Design review: a minibinder for a bacterial YCII-related domain-containing protein

A leucine on a loop marks one end of the site on this bacterial YCII-related domain-containing protein, and both helices of the 79-residue starting minibinder close around it. The site continues across largely nonpolar strands to further loops. All structures and binding changes here are computed predictions, with nothing measured in the lab.

Target: MSKRKKRILVLIHPRDPDNPAAGNIALGTPAELIDALARFNTQPDGSPRKALGTAVLHGPGFTVEYASSQDELMQAMVVVNDQDFAWPVLSRMCRTLNWKMQDTESGQVFG

Starting binder: NEEIKELERRIKFYKKYAKIAKRGLDKYIKKVEEAIKNGEDPKEAINLAYGFGTILGFFEQLVTEHEILLYLVKAAAAQ

Computed backbone of the complex, before any changes:
Amino acid sequence: MSKRKKRILVLIHPRDPDNPAAGNIALGTPAELIDALARFNTQPDGSPRKALGTAVLHGPGFTVEYASSQDELMQAMVVVNDQDFAWPVLSRMCRTLNWKMQDTESGQVFG
Amino acid sequence: NEEIKELERRIKFYKKYAKIAKRGLDKYIKKVEEAIKNGEDPKEAINLAYGFGTILGFFEQLVTEHEILLYLVKAAAAQ
Repeated sequence: MSKRKKRILVLIHPRDPDNPAAGNIALGTPAELIDALARFNTQPDGSPRKALGTAVLHGPGFTVEYASSQDELMQAMVVVNDQDFAWPVLSRMCRTLNWKMQDTESGQVFG
Repeated sequence: NEEIKELERRIKFYKKYAKIAKRGLDKYIKKVEEAIKNGEDPKEAINLAYGFGTILGFFEQLVTEHEILLYLVKAAAAQ
């Protein structure tokens, strides 16, 4: 039985991918995020509890969680549950959308 | 009361990751200072400090928003 630790990443949209200190721009509105991620095999959580401050999108081996109270999203949380299924999708998504993911523990940037 | 329990679970989770990000931020601020003192290029340390600062701000915002929501849910349940 694997005891592999879940990976918690923060999804960002860098203004200048070669200069992180230049800051980030918005990922988009919640509707834009949902639509963009649906291109990569994600769908909204149908749970009645999504009104509790966050909404969740499910993909293969990962979830994306964002603050449902915000009109424009600067970040979202990505939880990787199965890296083998998740990484090909997340890598393609980030390259296509010019997004990056930053590991919350190491600070390593992917995408 | 499942709503209250879920909000409390999320707050605990976000506080954990805010704390982890704070440790990363403090570590890389110190490495910037060391690089400058030693005449070394601080660019990598600056980029990591910025990244951890961004992560910290994200999780601190989530904590604040969920603590407000928890207060409102508890107030509604008391009526």

1. Glu3→Pro + Phe52→Trp + Leu69→Ala on the target: probable large impairment. The tryptophan keeps the phenylalanine's contacts with target Glu105 to Gly107 and adds Thr104, but positions 3 and 69 largely let go of target Leu52. Proline may also unsettle the first helix.

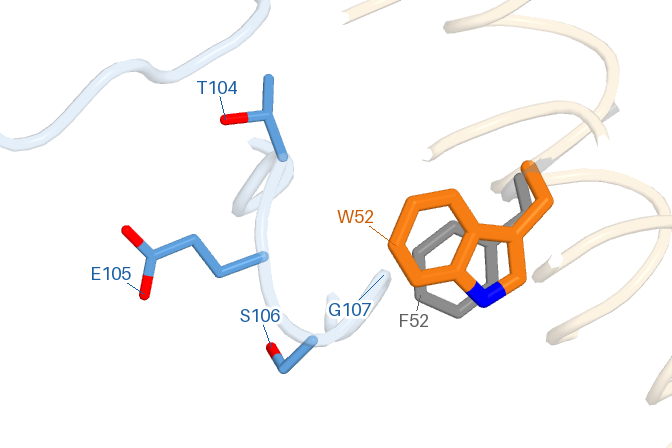
Phe52→Trp beside target Thr104 to Gly107, with the old side chain gray, the new one orange and target residues blue. The close-ups each come from a single predicted structure, whose polar contacts are dashed; a bond that most other predictions lack is treated as absent in the text.

2. Computed for Arg10→Gln + Phe52→Thr: weaker binding to the target. The arginine's hydrogen bonds to target Thr54 and the Leu52 backbone vanish, and threonine only skims target Ser106 and Gly107. Both replacements may be too short.

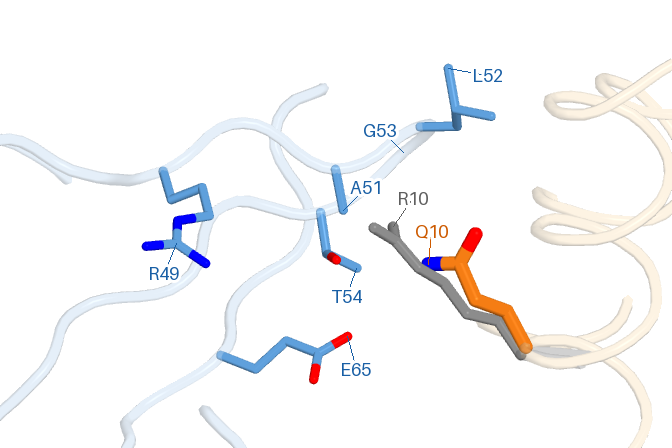
Arg10→Gln near target Ala51, Leu52 and Thr54.

3. The Asn47→Asp + Phe58→Tyr form of the binder is predicted to grip the target more tightly, and becomes the working design. In the second helix, position 47 still rests on target Pro20. The tyrosine keeps the ring's contacts with target Val10 and Gln75 to Met77, adding a hydrogen bond to the Met77 backbone. Either mutation could be responsible.

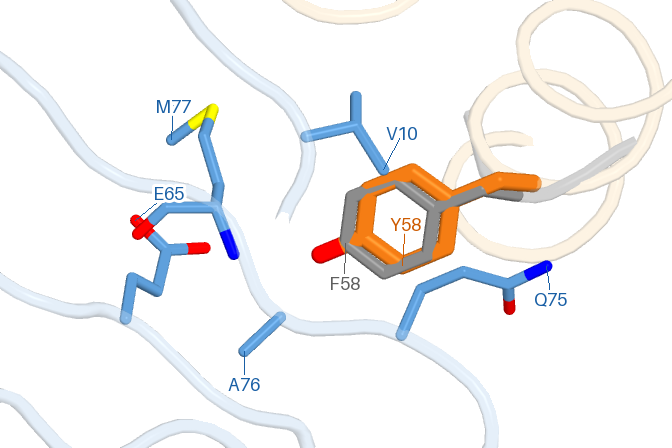
Phe58→Tyr among target Val10, Gln75, Ala76 and Met77.

4. Leu7→Trp + Arg10→Gln on the target: probable impairment. The tryptophan covers target Ala51 as well as Leu52, but glutamine again forfeits the hydrogen bonds to target Leu52 and Thr54. The added bulk apparently cannot replace them.

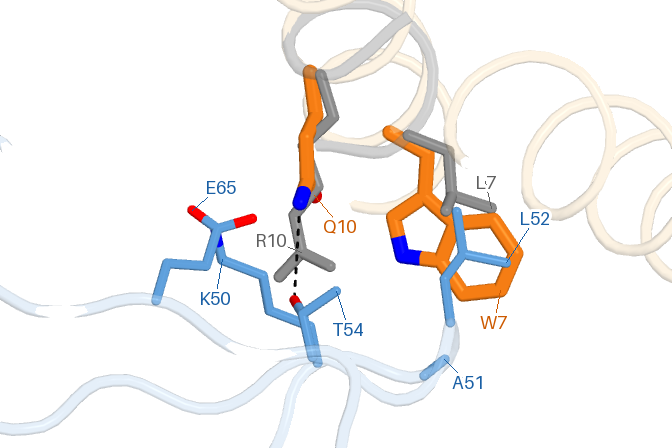
Leu7→Trp + Arg10→Gln near target Ala51, Leu52 and Thr54.

5. Computed for Ile55→Met + Tyr58→Phe: essentially unaltered binding, so the working design stands. Methionine keeps the contacts with target Val10, Gln102 and Thr104 and adds Asp103. Phenylalanine drops the hydrogen bond to target Met77, suggesting that bond is dispensable.

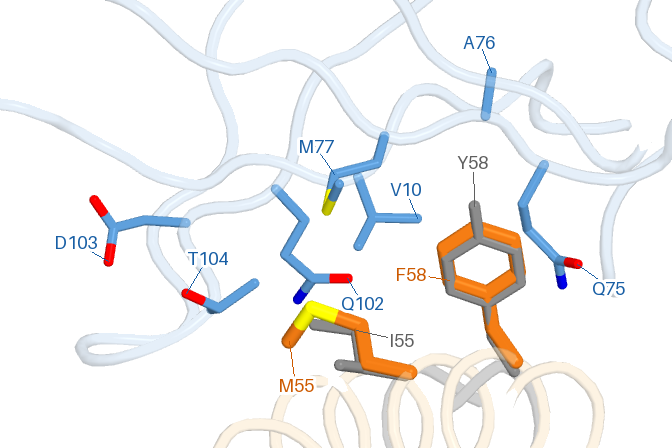
Ile55→Met + Tyr58→Phe against target Val10, Met77, Gln102 and Thr104.

6. The Glu3→Ile + Lys43→Glu + Glu65→Pro form of the binder is expected to grip far less tightly. Contacts with target Leu52, Asp18 and Gln70, respectively, fade or disappear. Proline may distort the second helix, since binder Tyr58 and Phe59 also leave target Val10.

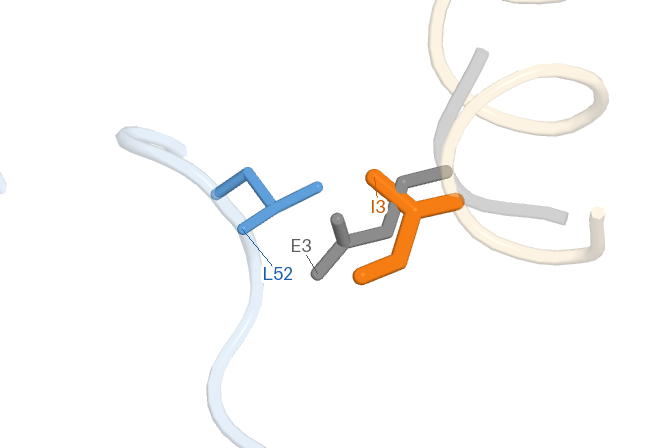
Glu3→Ile beside target Leu52.

7. Leu7→Phe + Arg10→Gly + Glu65→Gln on the target: probable impairment. Position 7 still meets target Leu52, but glycine loses all the arginine's contacts and may loosen the helix. Binder position 65 also gives up its hydrogen bond to target Gln70.

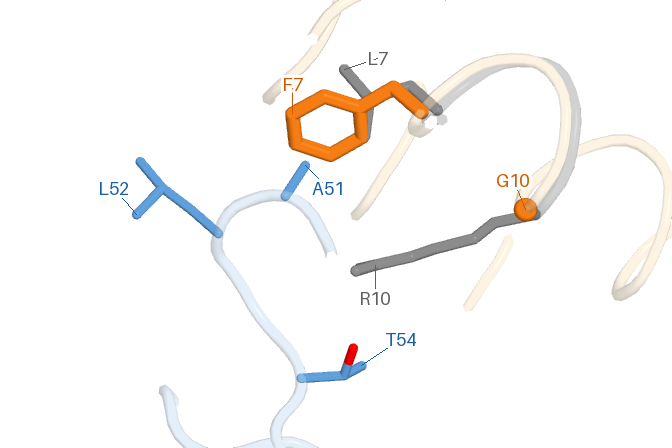
Leu7→Phe + Arg10→Gly near target Ala51, Leu52 and Thr54.

8. Computed for Leu48→Thr + Ile55→Leu + His66→Phe: about the same binding, and nothing is carried forward. Leucine takes over the isoleucine's contacts, while position 48 leaves target Gly107 and position 66 settles on target Gly53. Hydrogen bonds to target Leu52 and Glu65 go and one to Gln102 appears, so gains and losses may cancel.

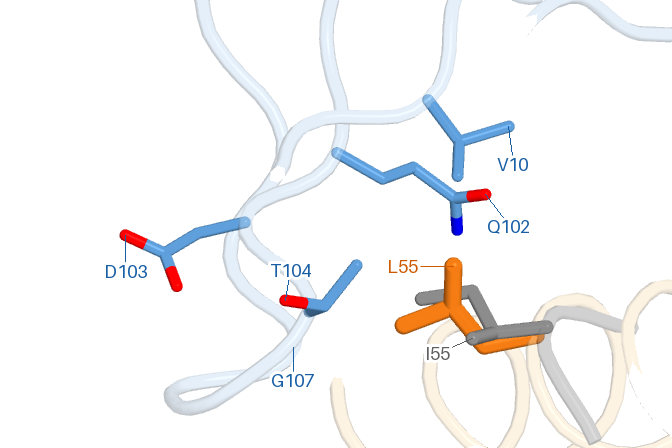
Ile55→Leu among target Val10, Gln102 and Thr104.

9. The Tyr17→Leu + Glu44→Lys candidate is modelled as gripping about as tightly, and is set aside. Leucine retains target Ile8 but not Thr104, and position 44 has no lasting contact in either form.

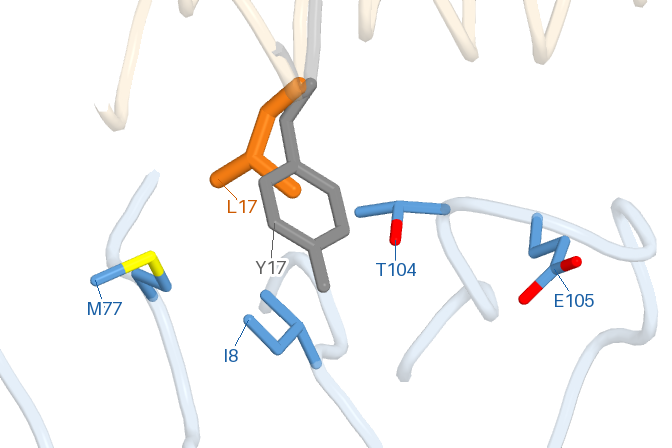
Tyr17→Leu near target Ile8 and Thr104.

10. Phe52→Glu + Glu65→Ala on the target: probable severe impairment. The ring lying along target Glu105 to Gly107 gives way to a carboxylate that hydrogen-bonds to the Gly107 backbone, and alanine cannot bond to target Gln70. Lost nonpolar contact and repulsion from target Glu105 may both contribute.

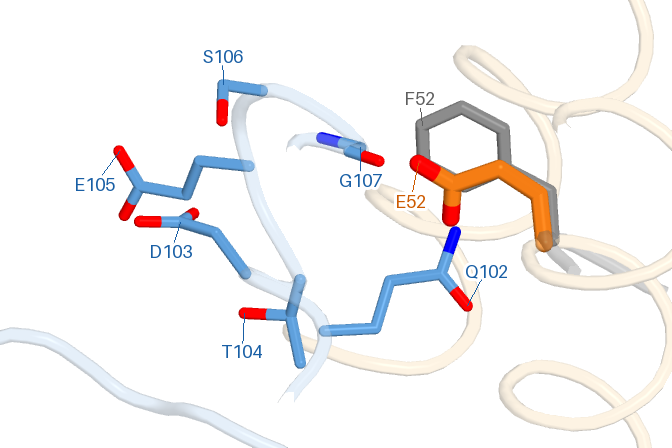
Phe52→Glu beside target Glu105, Ser106 and Gly107.

11. Computed for Phe13→Asp + Phe59→Leu: little change in binding, and the working design stays. Both positions surrender nearly all their contact with the strands around target Met77. Binder Tyr14 and Tyr17 move onto that methionine, and binder Arg10 trades its hydrogen bonds for a salt bridge with target Glu65, which may compensate.

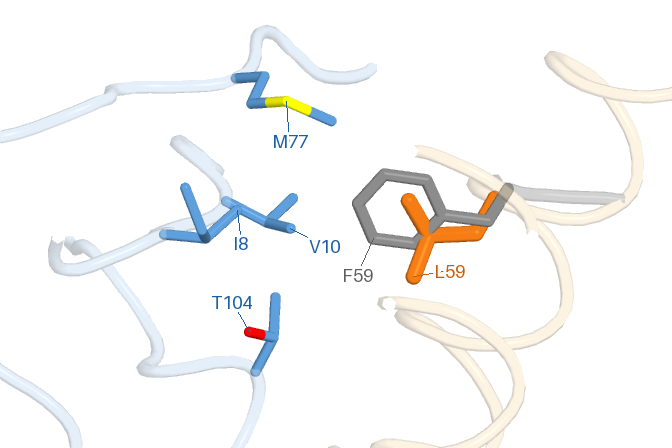
Phe59→Leu near target Val10, Met77 and Thr104.

12. The Phe13→Val + Lys43→Arg form is predicted to grip less tightly. Valine falls short of target Ile8 and Met77, while arginine gains a hydrogen bond to target Asn19. The previous candidate tolerates losing the same ring, so the contacts do not fully explain this result.

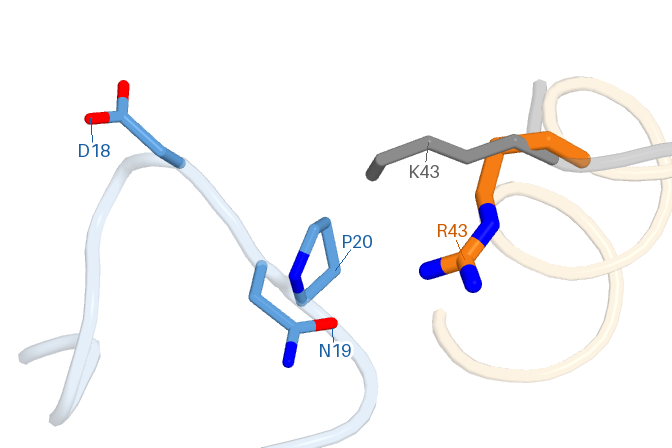
Lys43→Arg beside target Asp18, Asn19 and Pro20.

13. Phe52→Tyr + Gln61→Asn on the target: probable impairment. Tyrosine hydrogen-bonds to the backbone of target Glu105 to Gly107 but lies snugly only against Gly107. Position 61 merely brushes target Gln70 either way, so poorer seating of the ring is the likelier cause.

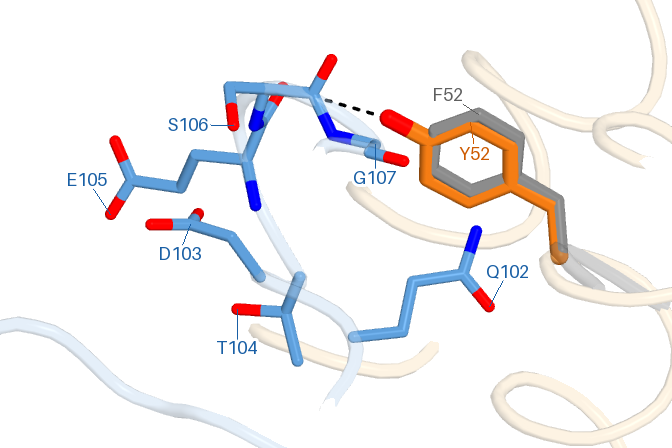
Phe52→Tyr along target Glu105, Ser106 and Gly107.

14. Computed for Leu48→Met + Tyr58→Asn + Phe59→Met: much weaker binding. Position 48 stays on target Gly107, but position 58 keeps only target Gln75 and position 59 only target Met77. Removing both rings from target Val10 probably undermines the hydrophobic centre of the interface.

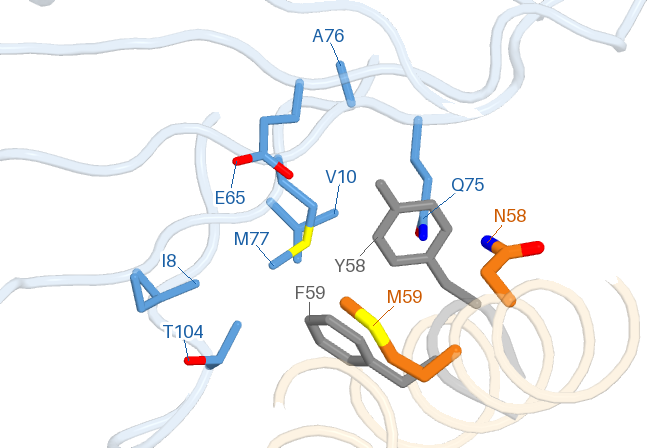
Tyr58→Asn + Phe59→Met over target Val10, Gln75 and Met77.

15. The Arg10→Lys + Thr54→Val + Tyr58→Phe form is predicted to grip more tightly, and becomes the working design. Lysine keeps the hydrogen bonds to target Leu52 and Thr54, and adds one to the Ala51 backbone and a salt bridge with target Glu65. Valine sits against target Gln75, which threonine only grazes, and phenylalanine preserves the ring contacts without the hydrogen bond. The lysine and valine are both plausible contributors.

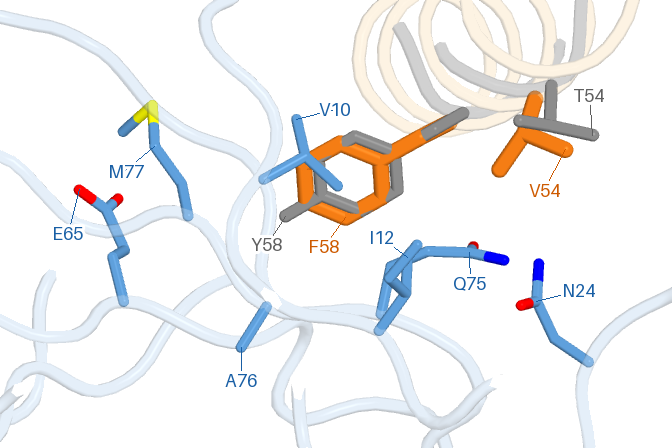
Thr54→Val + Tyr58→Phe near target Val10, Gln75 and Met77.

16. Lys10→Trp + Ile55→Leu on the target: probable large impairment. Tryptophan leans on target Glu65 with none of the lysine's polar bonds, and binder Tyr14 loses its hydrogen bond to that glutamate. Leucine preserves the contacts at position 55 and is tolerated in candidate 8, which points to the tryptophan.

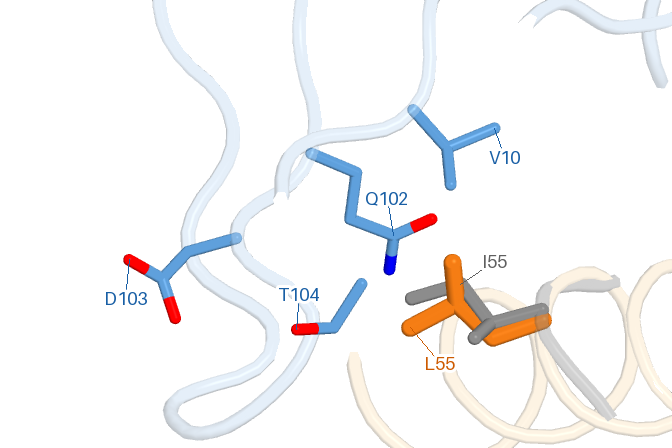
Ile55→Leu beside target Val10, Gln102 and Thr104.

17. Computed for Lys10→Arg + Ile46→Leu: weaker binding. Arginine bonds to target Leu52 and Thr54 but misses Ala51 and Glu65, and brings its charge close to target Arg49. Position 46 loses only a glancing touch on target Ala21, so lysine seems the better fit at position 10.

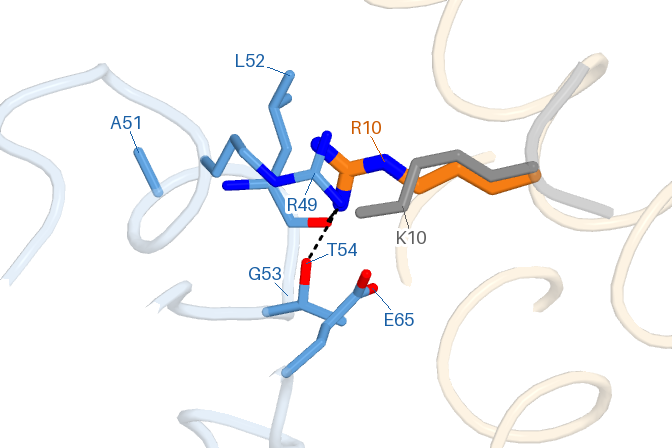
Lys10→Arg among target Arg49, Leu52, Thr54 and Glu65.

18. The Lys10→Trp + Phe13→Met form is expected to grip less tightly. Tryptophan lies against target Thr54 and Glu65 without bonding to them, while methionine leaves target Ile8 and hardly reaches Met77. Losing the lysine's polar network is again a likely cost.

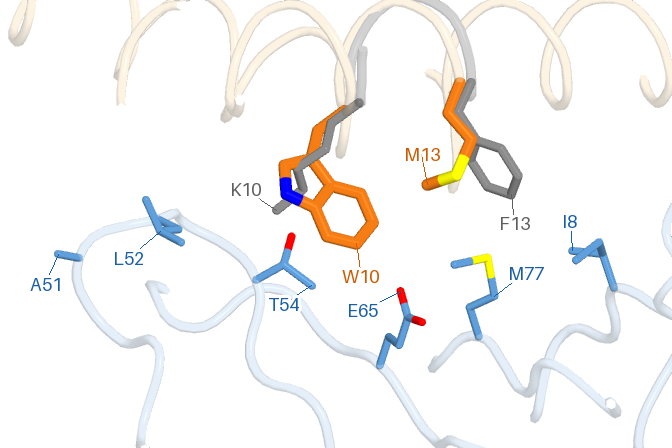
Lys10→Trp + Phe13→Met near target Ile8, Thr54, Glu65 and Met77.

19. Tyr17→Trp + Ile20→Arg + Leu69→Val on the target: probable large impairment. Tryptophan adds target Glu105 to Ile8 and Thr104, arginine mostly loses Glu105, and position 69 stays marginal. Binder Glu6, Lys10 and Phe59 lose target Leu52, Ala51 and Val10, respectively, hinting that the bulkier residues shift the whole binder.

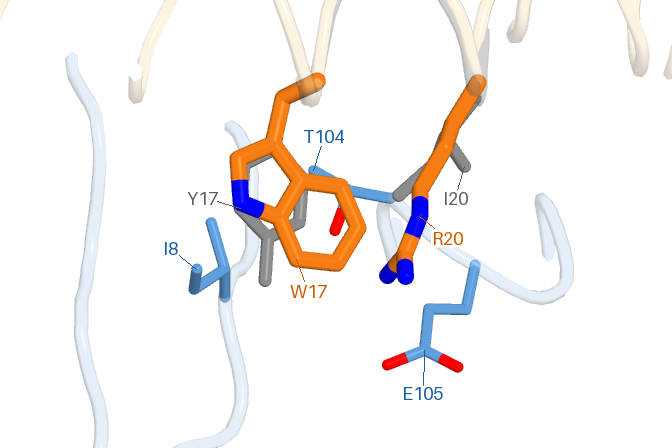
Tyr17→Trp + Ile20→Arg near target Ile8, Thr104 and Glu105.

Candidate 15 is the best overall, with far better predicted binding than the start. It carries Arg10→Lys + Asn47→Asp + Thr54→Val, position 58 having returned to phenylalanine.

Final binder: NEEIKELERKIKFYKKYAKIAKRGLDKYIKKVEEAIKNGEDPKEAIDLAYGFGVILGFFEQLVTEHEILLYLVKAAAAQ

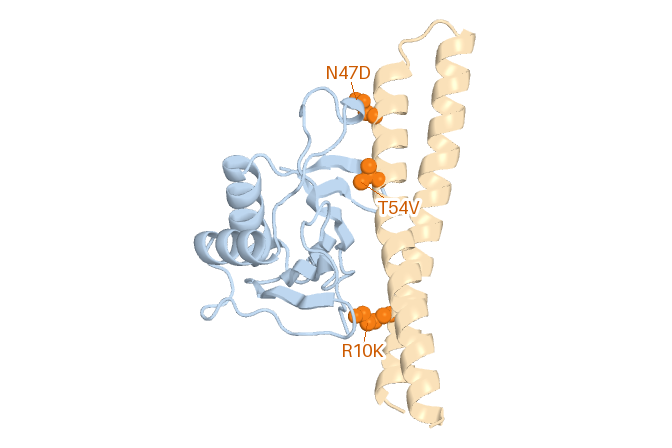
The final complex, with the target pale blue, the binder pale orange and side chains that differ from the start as orange spheres.

Every candidate combines mutations, so preferences at single positions are inferences. The predictions favor lysine at binder position 10, where it links the target's Ala51 and Leu52 backbone with target Thr54 and Glu65, while binder positions 3, 6 and 7 surround that leucine. Over the target's strands they favor aromatic rings at binder positions 58 and 59, with either phenylalanine or tyrosine at 58, and they accept isoleucine, leucine or methionine at 55. Phenylalanine is preferred at binder position 52, along target Glu105 to Gly107. Binder Asp47 and Val54 accompany predicted gains and are worth keeping.

The predictions disfavor uncharged residues at binder position 10, polar or acidic ones at 52, removing both rings at 58 and 59, enlarging 17 and 20 together, and proline in either helix.